Researcher: How does an antibody grip a surface where hydrophobic side chains sit among acidic groups and exposed backbone? That is the problem at this site on the Escherichia coli glucitol operon activator protein.

The target sequence is: MVSALITVAVIAWCAQLALGGWQISRFNRAFDTLCQQGRVGVGRSSGRFKPRVVVAIALDDQQRIVDTLFMKGLTVFARPQKIPAITGMHAGDLQPDVIFPHDPLSQNALSLALKLKRG

The starting Fv is: VH: QVQLVQSGAEVKKPGASVKVSCKASGYALSKYFLHWVRQAPGQGLEWMGYIYPPSGYTKYNEKFRGKATMTSDTSASTAYMELSSLRSDDTAVYYCARLAVETDSFDYWGQGTTVTVSS VL: DIVMTQSPSTLSASVGDRVTITCKASQDDGGPVAWYQQKPGKAPKLLISDTSTLQSGVPSRFSGSGSGTEFTLTISSLQPDDFATYFCQQMSPNSVTFGQGTKLEIK

Structure prediction before any mutation:
């Protein structure tokens, strides 16, 4: 009885670790693809009891967005996504509260991505 | 609460132009991308382009580049689309639609403006 | 350029039937799909966003699923009010693409 419960807990723990590693690998592959396309600004944002948000943007020599990476959540099922609506726009024209009007964490992550690439 | 109200139906002759308006209420026009979509009689939906009201940035479907001009007046909470050099195949219903960038989808649509081009 | 191909183009079904409409993207860009319902003379109405998220006020008999290049809209028990044309939609960096539409006819 006790050994069976311990065995189940160990299996669940190992599965959790493997899924986390798989998600990190998916993010790293998407990020590497992004870095091949230009200069990359990255912003991370988290809130109290809220999932983390990562926004990355790749810029060309004219400060235009050529590609994006957007990832929201702490779960292993979160997928890397793009923000196609802003692709082609000048980074200086973006207003994070217009891009993510109902998502303060994503707003902050985008704002940081825009600021860090300038420095 | 959120509402997009478009200008009334228009009947035009070939070679004329028309300017369709889209008045936003229940939200700030400056907070969202606004897209234009047309539907020819008996046909599906065809994306025409968008405006980003904070900067006036526009992106057009190549098919409508030079045909459509999209503008906005955030103080009047109104977006506009002007169609020039009208032809009979420009006969369609024209919709404005608000983009939810977080989901890449159109959550609110105007009622549509019928533009009829006939000699 | 992404092409969204819907099947079938026309679907006839009876009240109570389970109905599935398929939308296939020509490329896997990893983007989500939205589904719209359009009744004659009306603007499209958003049913499903982000591939599977049901919009507020939409009956729970509607559901969406899919990934990669293939996405589905399912109506679990067809009602008379569901007579309409349905469109899928995907956004890419340079364009917004709608499927050609599926006209759902009630037998």
């Amino acid at each position: 009885m006790v050994s069976a419960l311990i065995t189940v807990a160990v299996i669940a723990w190992c599965a959790q670790l493997a899924l986390g590693g798989w998600q990190i690998s998916r993010f790293n592959r998407a990020f590497d693809t992004l870095c091949q396309q230009g200069r990359v600004g990255v912003g991370r944002s988290s809130g109290r009891f809220k999932p983390r948000v990562v926004v990355a943007i790749a810029l060309d020599d004219q400060q235009r967005i050529v590609d994006t990476l957007f990832m929201k959540g702490l779960t292993v099922f979160a997928r890397p996504q793009k923000i196609p609506a802003i692709t082609g726009m000048h980074a200086g024209d973006l207003q994070p509260d217009v891009i993510f009007p109902h998502d303060p964490l994503s707003q902050n992550a985008l704002s940081l991505a825009l600021k860090l690439k300038r420095g | 609460q959120v509402q997009l109200v478009q200008s009334g139906a228009e009947v035009k002759k070939p070679g004329a132009s028309v300017k369709v308006s889209c008045k936003a209420s229940g939200y700030a026009l400056s907070k969202y991308f606004l897209h234009w979509v047309r539907q020819a009689p008996g046909q599906g939906l065809e994306w025409m382009g968008y405006i980003y009201p904070p900067s006036g940035y526009t992106k057009y479907n190549e098919k409508f580049r030079g045909k459509a001009t999209m503008t906005s007046d955030t103080s009047a909470s109104t977006a506009y689309m002007e169609l020039s050099s009208l032809r009979s195949d420009d006969t369609a219903v024209y919709y404005c639609a608000r983009l939810a960038v977080e989901t890449d989808s159109f959550d609110y649509w105007g009622q549509g403006t019928t533009v009829t081009v006939s000699s | 350029d992404i092409v969204m191909t819907q099947s079938p183009s026309t679907l006839s079904a009876s009240v109570g039937d389970r109905v599935t409409i398929t939308c296939k993207a020509s490329q896997d860009d990893g983007g989500p799909v939205a589904w719209y319902q359009q009744k004659p003379g009306k603007a499209p109405k958003l049913l499903i966003s982000d591939t599977s998220t049901l919009q507020s006020g939409v009956p729970s008999r509607f559901s969406g699923s899919g990934s990669g290049t293939e996405f589905t809209l399912t109506i679990s028990s067809l009602q008379p009010d569901d007579f309409a044309t349905y469109f899928c939609q995907q956004m890419s960096p340079n364009s917004v693409t709608f499927g050609q539409g599926t006209k759902l006819e009630i037998k």

Modeller: Every structure and binding outcome here is computed, not measured. HC and LC mark the antibody's heavy and light chains, each numbered sequentially, and the template is the best design so far.

Researcher: Is it true that HC A28T, K31E and D104N would leave binding unaffected?

Modeller: No, predicted binding drops sharply. In the template, HC Lys31 forms a salt bridge with target Asp97, HC Asp104 rests against target Pro84, and HC Ala28 makes no lasting contact. Reversing the lysine's charge could repel Asp97, but the variant has no reliable pose to confirm this.

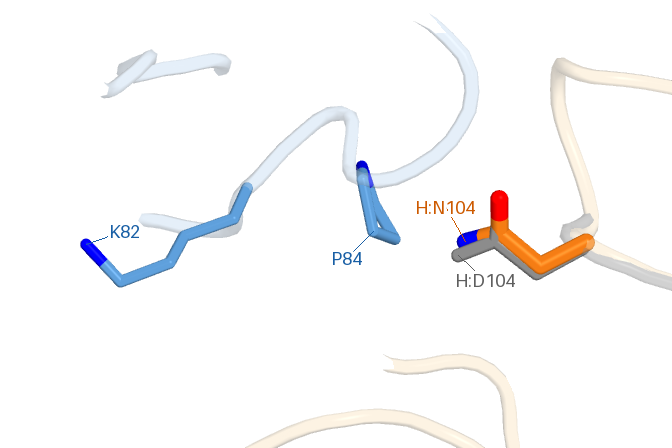
HC D104N near target Lys82 and Pro84, with the old side chain gray, the new orange and target residues blue. Only one of the repeated predictions is pictured each time, with dashes for its possible hydrogen bonds; the discussion ignores those that don't recur across predictions.

Researcher: With HC Y32H and Y57F plus LC P93D, is binding tightened or loosened?

Modeller: Loosened, by the look of the prediction. HC Tyr32 originally meets target Pro101 and hydrogen-bonds to His102, HC Tyr57 covers target Met89, and LC Pro93 touches target Pro84 and Thr87. The new arrangement is uncertain, so no replacement can be singled out.

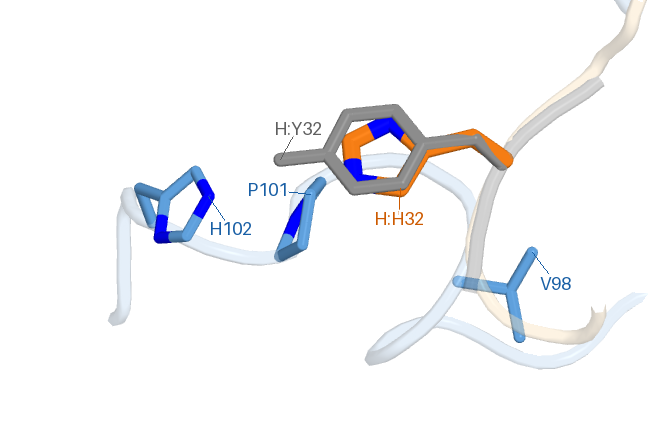
HC Y32H near target Val98, Pro101 and His102.

Researcher: Does HC A100D with LC S92T and S95P cost us anything?

Modeller: No, predicted binding holds, and the template stays. HC residue 100 has no stable contact either way, and both LC replacements only graze target Pro84. Elsewhere, HC Glu102 gains target Pro101 as HC Tyr32 lets go of it.

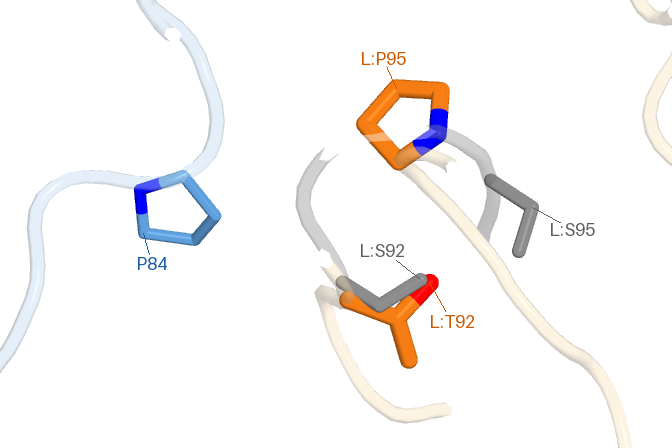
LC S92T and S95P near target Pro84.

Researcher: Would one anticipate weaker binding from LC M91E and S92D?

Modeller: Yes, much weaker binding is anticipated. LC Met91 lies against target Pro84 and Ala85, while LC Ser92 skims that proline. Adjacent carboxylates may be costly to accommodate in this template, but without a dependable pose the cause stays open.

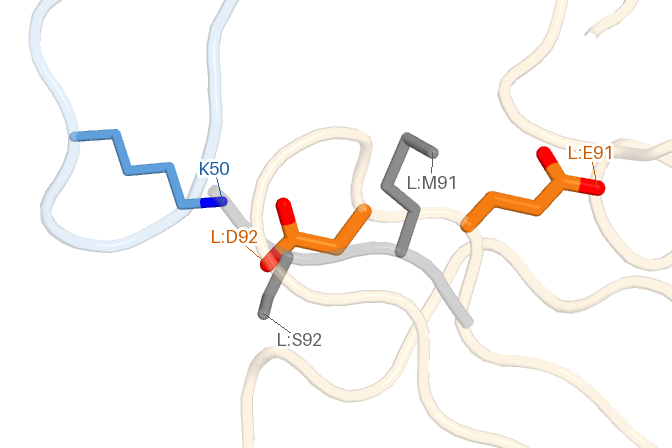
LC M91E and S92D with target Lys50, the old binder overlaid on the new pose.

Researcher: Is the variant with HC S30T plus LC M91Y and P93D going to bind worse?

Modeller: No, about equally in the prediction, so it is not adopted. LC Tyr91 preserves methionine's packing against target Pro84 and Ala85, whereas LC Asp93 gives up proline's contacts. HC Thr30, like serine, only brushes target Val98.

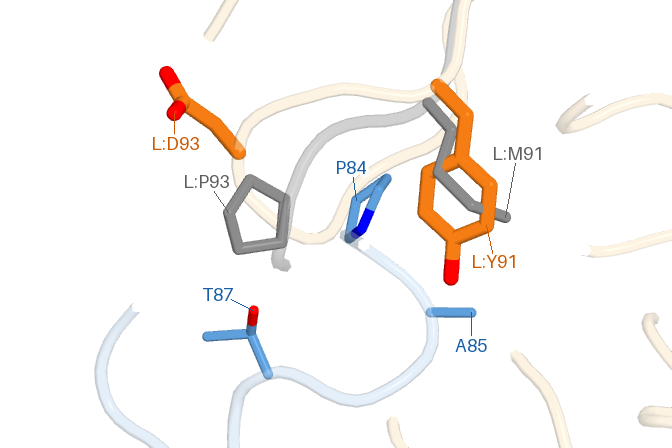
LC M91Y and P93D near target Pro84, Ala85 and Thr87.

Researcher: Do HC P54S and Y57F with LC M91Y give better affinity?

Modeller: No, computed affinity is about equal, and the template stands. HC Ser54 trades packing against target Gln95 and Val98 for a hydrogen bond to Gln95. HC Phe57 keeps target Met89 and adds Gly88, and LC Tyr91 retains methionine's partners. Hydrogen bonds lost from HC Tyr32 and Tyr52 may offset the gains.

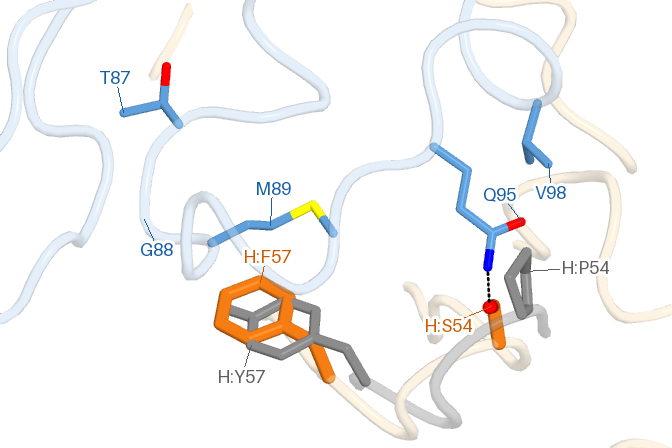
HC Y57F and P54S near target Gly88, Met89, Gln95 and Val98.

Researcher: Would just HC S30T and LC P93D leave binding unaffected?

Modeller: No, modelled binding falls steeply, with no trustworthy pose. The pair removes the LC proline ring that meets target Pro84 and Thr87. It is tolerated when LC M91Y accompanies it, which suggests its cost depends on the surrounding loop.

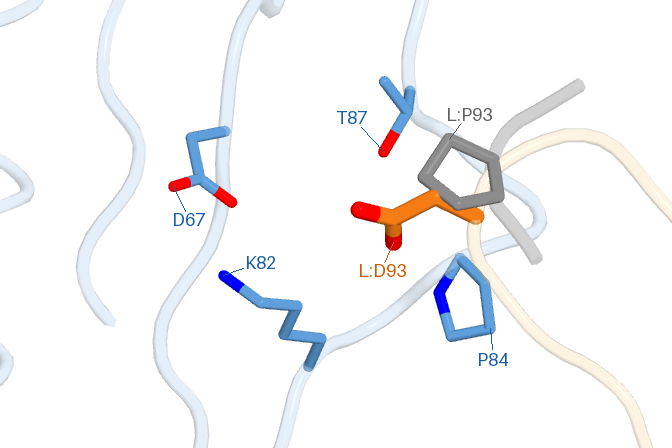
LC P93D near target Asp67, Lys82, Pro84 and Thr87.

Researcher: Do HC Y32T, F33V and K59S tighten or loosen binding?

Modeller: They are predicted to loosen it greatly. HC Tyr32 and Phe33 originally cover target Pro101, Met89 and Ile99, while HC Lys59 hydrogen-bonds to the target's Thr87 backbone. Shorter side chains plausibly cannot reach these partners, though their placement is unresolved.

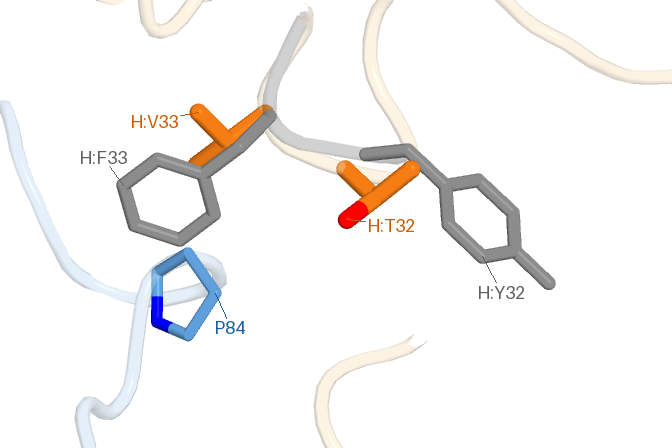
HC F33V and Y32T with target Pro84, the old binder overlaid on the new pose.

Researcher: Do HC S30T and D104Q with LC M91E cost any binding?

Modeller: No, the variant gains predicted binding and becomes the template. HC Gln104 keeps aspartate's contact with target Pro84 and adds a hydrogen bond to the Lys82 backbone, as a longer side chain with an amide donor can. LC Glu91 packs where methionine does, and HC Thr30 remains peripheral. The new bond may explain the gain, but it is not isolated.

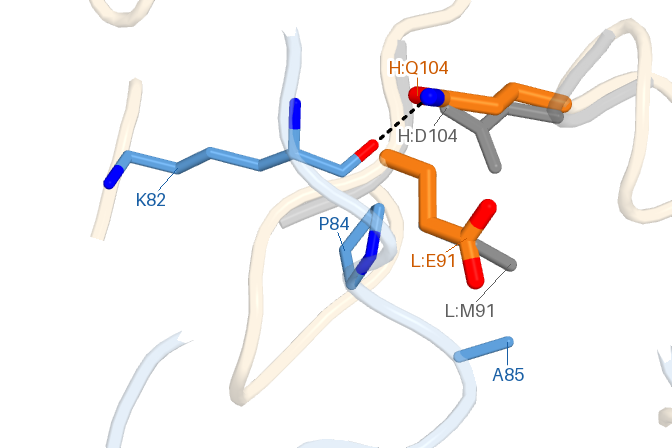
LC M91E and HC D104Q near target Lys82, Pro84 and Ala85.

Researcher: Would one expect HC A100D and E102P with LC P93D to bind less well than this new template?

Modeller: No, better binding is expected, and all three carry forward. HC Pro102 loses glutamate's hydrogen bond to the target's His102 backbone but lies against Pro101 as well as Phe100, a plausible match of nonpolar rings. HC Asp100 now grazes target Pro101. LC Asp93 keeps contact with target Thr87 and adds a hydrogen bond to it, despite the nearby negative charge of target Asp67.

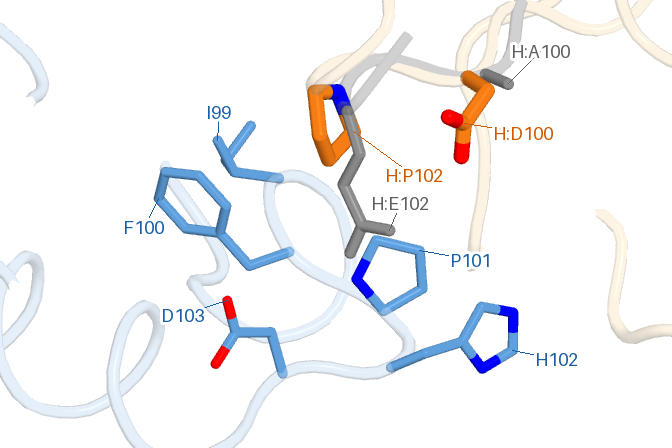
HC E102P and A100D near target Phe100, Pro101 and His102.

Researcher: Is the variant with HC Y57V and LC E91A going to bind worse?

Modeller: Yes, worse, as modelled. HC Val57 loses tyrosine's packing against target Gly88 and Met89, and LC Ala91 scarcely reaches target Pro84, which glutamate covers. Both replacements shorten side chains, so lost surface contact is a likely cause.

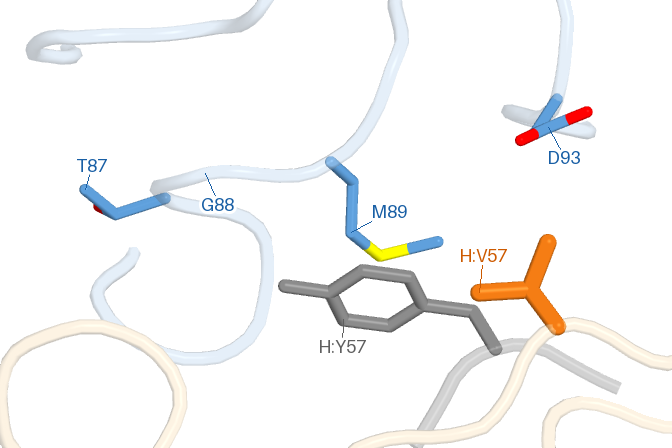
HC Y57V near target Thr87, Gly88, Met89 and Asp93.

Researcher: Do HC P102E and Q104N with LC E91F improve affinity?

Modeller: No, predicted affinity is far poorer. HC Glu102 exchanges packing against target Phe100 and Pro101 for a bond to the His102 backbone. HC Asn104 still meets target Pro84 but misses the Lys82 backbone, perhaps because it is one carbon shorter. LC Phe91 covers target Pro84 and adds Ala85, apparently without compensating.

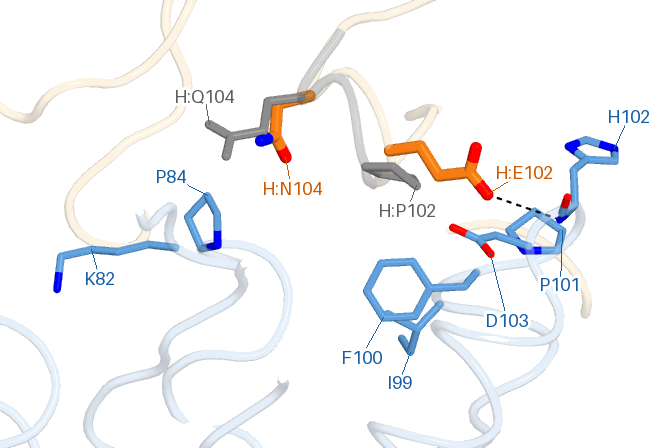
HC P102E and Q104N near target Lys82, Pro84, Phe100, Pro101 and His102.

Researcher: Is it true that HC K31N and Q104F with LC D50A would leave binding unchanged?

Modeller: No, computed binding drops heavily, and no convincing pose emerges. Neutral HC Asn31 cannot keep the salt bridge to target Asp97, and the HC Phe104 ring cannot donate a hydrogen bond to the target's Lys82 backbone. Either loss could matter, whereas LC Asp50 has no regular partner to lose.

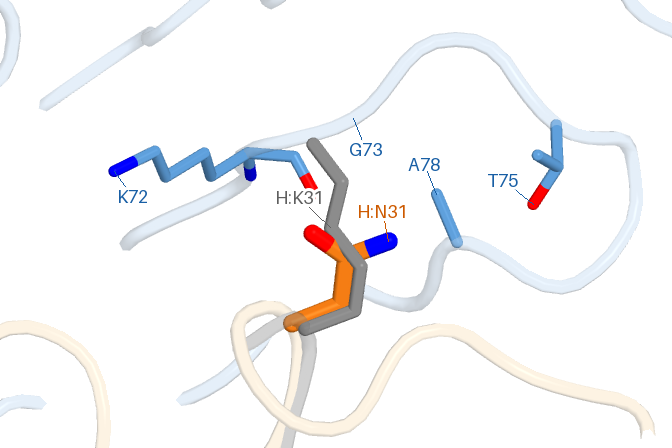
HC K31N with target Lys72, Gly73, Thr75 and Ala78, the old binder overlaid on the new pose.

Researcher: With HC T103S and LC S92D, is binding tightened or loosened?

Modeller: Slightly tightened in the prediction, making this the template. HC residue 103 stays without a firm contact, and LC residue 92 still only brushes target Pro84, so their own contacts do not explain it. The effect may be indirect, since LC Glu91 gains a hydrogen bond to the target's Ala85 backbone.

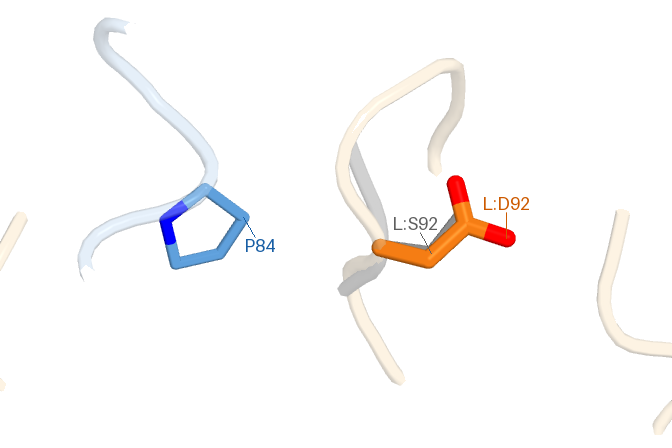
LC S92D near target Pro84.

Researcher: Do HC A28T and K31D with LC D92T cost us anything?

Modeller: Yes, much predicted binding is lost. HC Asp31 forfeits the salt bridge to target Asp97 and merely skims Val98, while the other two positions make little or no contact before or after. That bridge is the likeliest cause, and new ones from LC Asp28 and Asp93 to target Arg79 and Lys82 do not rescue the variant.

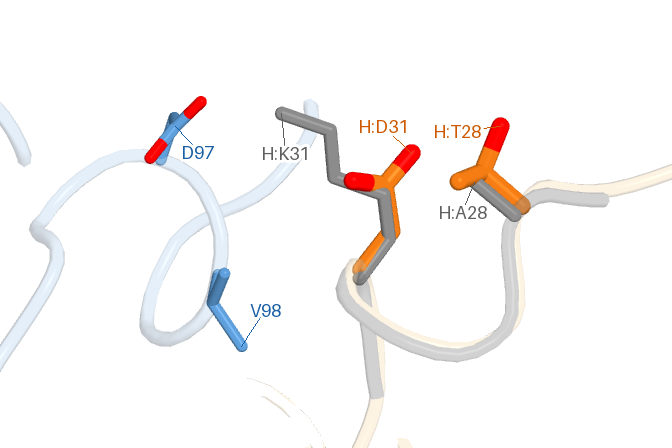
HC K31D and A28T with target Asp97 and Val98.

Researcher: Would one anticipate weaker binding from HC Y32I, F33W and S55N?

Modeller: Yes, far weaker binding is anticipated. In the template, HC Phe33 nestles among target Ala85, Met89, Val98 and Ile99, HC Tyr32 meets target Pro101, and HC Ser55 touches target Asp93. Tryptophan may be too bulky for that niche, but the new pose is too uncertain to tell.

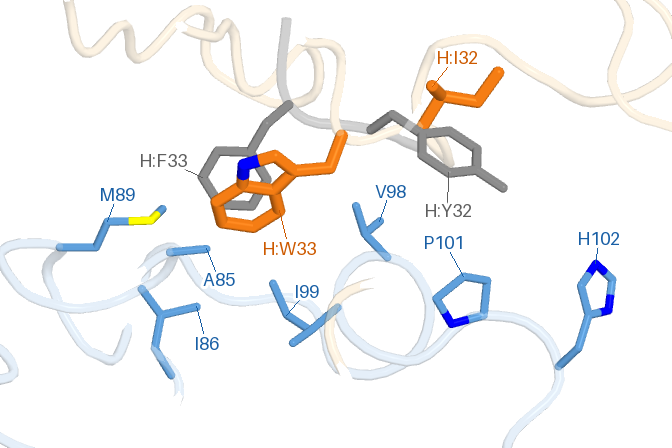
HC F33W and Y32I near target Ala85, Met89, Val98, Ile99 and Pro101.

Researcher: Is the HC Y50I and Y57Q variant going to bind worse?

Modeller: Yes, it is predicted to. HC Ile50 touches target Ala85 but lacks tyrosine's hydroxyl for bonding to its backbone. HC Gln57 keeps target Met89 and hydrogen-bonds to target His90 and Asp93, yet loses both packing and a backbone bond at Gly88. The new polar contacts seem not to repay those losses.

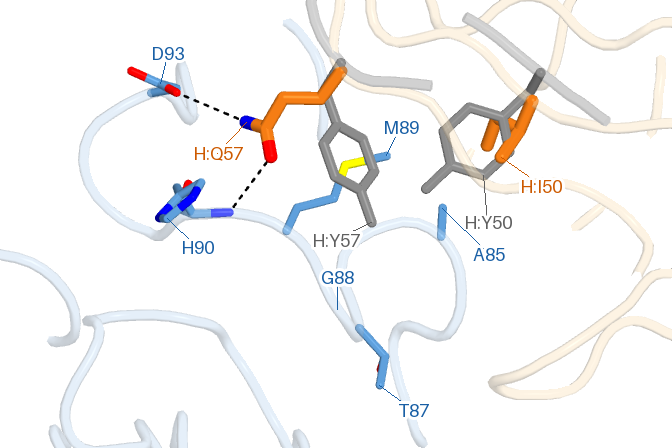
HC Y57Q and Y50I near target Ala85, Gly88, Met89, His90 and Asp93.

Researcher: Which design is best overall?

Modeller: The one carrying HC S30T, A100D, E102P, T103S and D104Q with LC M91E, S92D and P93D. It is predicted to bind far better than the start, with moderate confidence in its interface.

Its sequence is: VH: QVQLVQSGAEVKKPGASVKVSCKASGYALTKYFLHWVRQAPGQGLEWMGYIYPPSGYTKYNEKFRGKATMTSDTSASTAYMELSSLRSDDTAVYYCARLDVPSQSFDYWGQGTTVTVSS VL: DIVMTQSPSTLSASVGDRVTITCKASQDDGGPVAWYQQKPGKAPKLLISDTSTLQSGVPSRFSGSGSGTEFTLTISSLQPDDFATYFCQQEDDNSVTFGQGTKLEIK

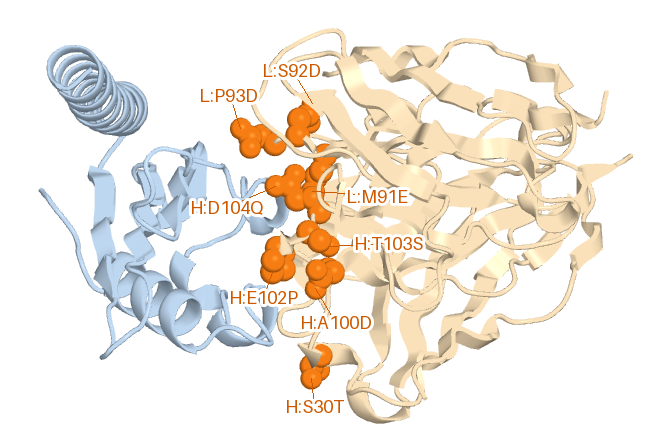
The final complex, with the target pale blue, the binder pale orange and side chains that differ from the start as orange spheres.

Researcher: What does this target want from a binder?

Modeller: The predictions favor an aromatic center, with HC Phe33, Tyr52 and Tyr57 around target Met89, and nonpolar packing from HC Tyr32, Val101 and Pro102 along target Ile99 to Pro101. Around this, they favor a positive charge at HC 31 facing target Asp97, and donors long enough to reach the target backbone: HC Tyr50 to Ala85, HC Lys59 to Thr87 and HC Gln104 to Lys82. LC 91 appears to need enough length to cover target Pro84.

They disfavor variants that remove the charge at HC 31, shrink or enlarge HC Phe33, or drop the ring at HC 57. Acidic residues at LC 91 to 93 appear in both gains and losses, so they need judging in context. Because every variant combines replacements, these preferences for single positions remain inferences.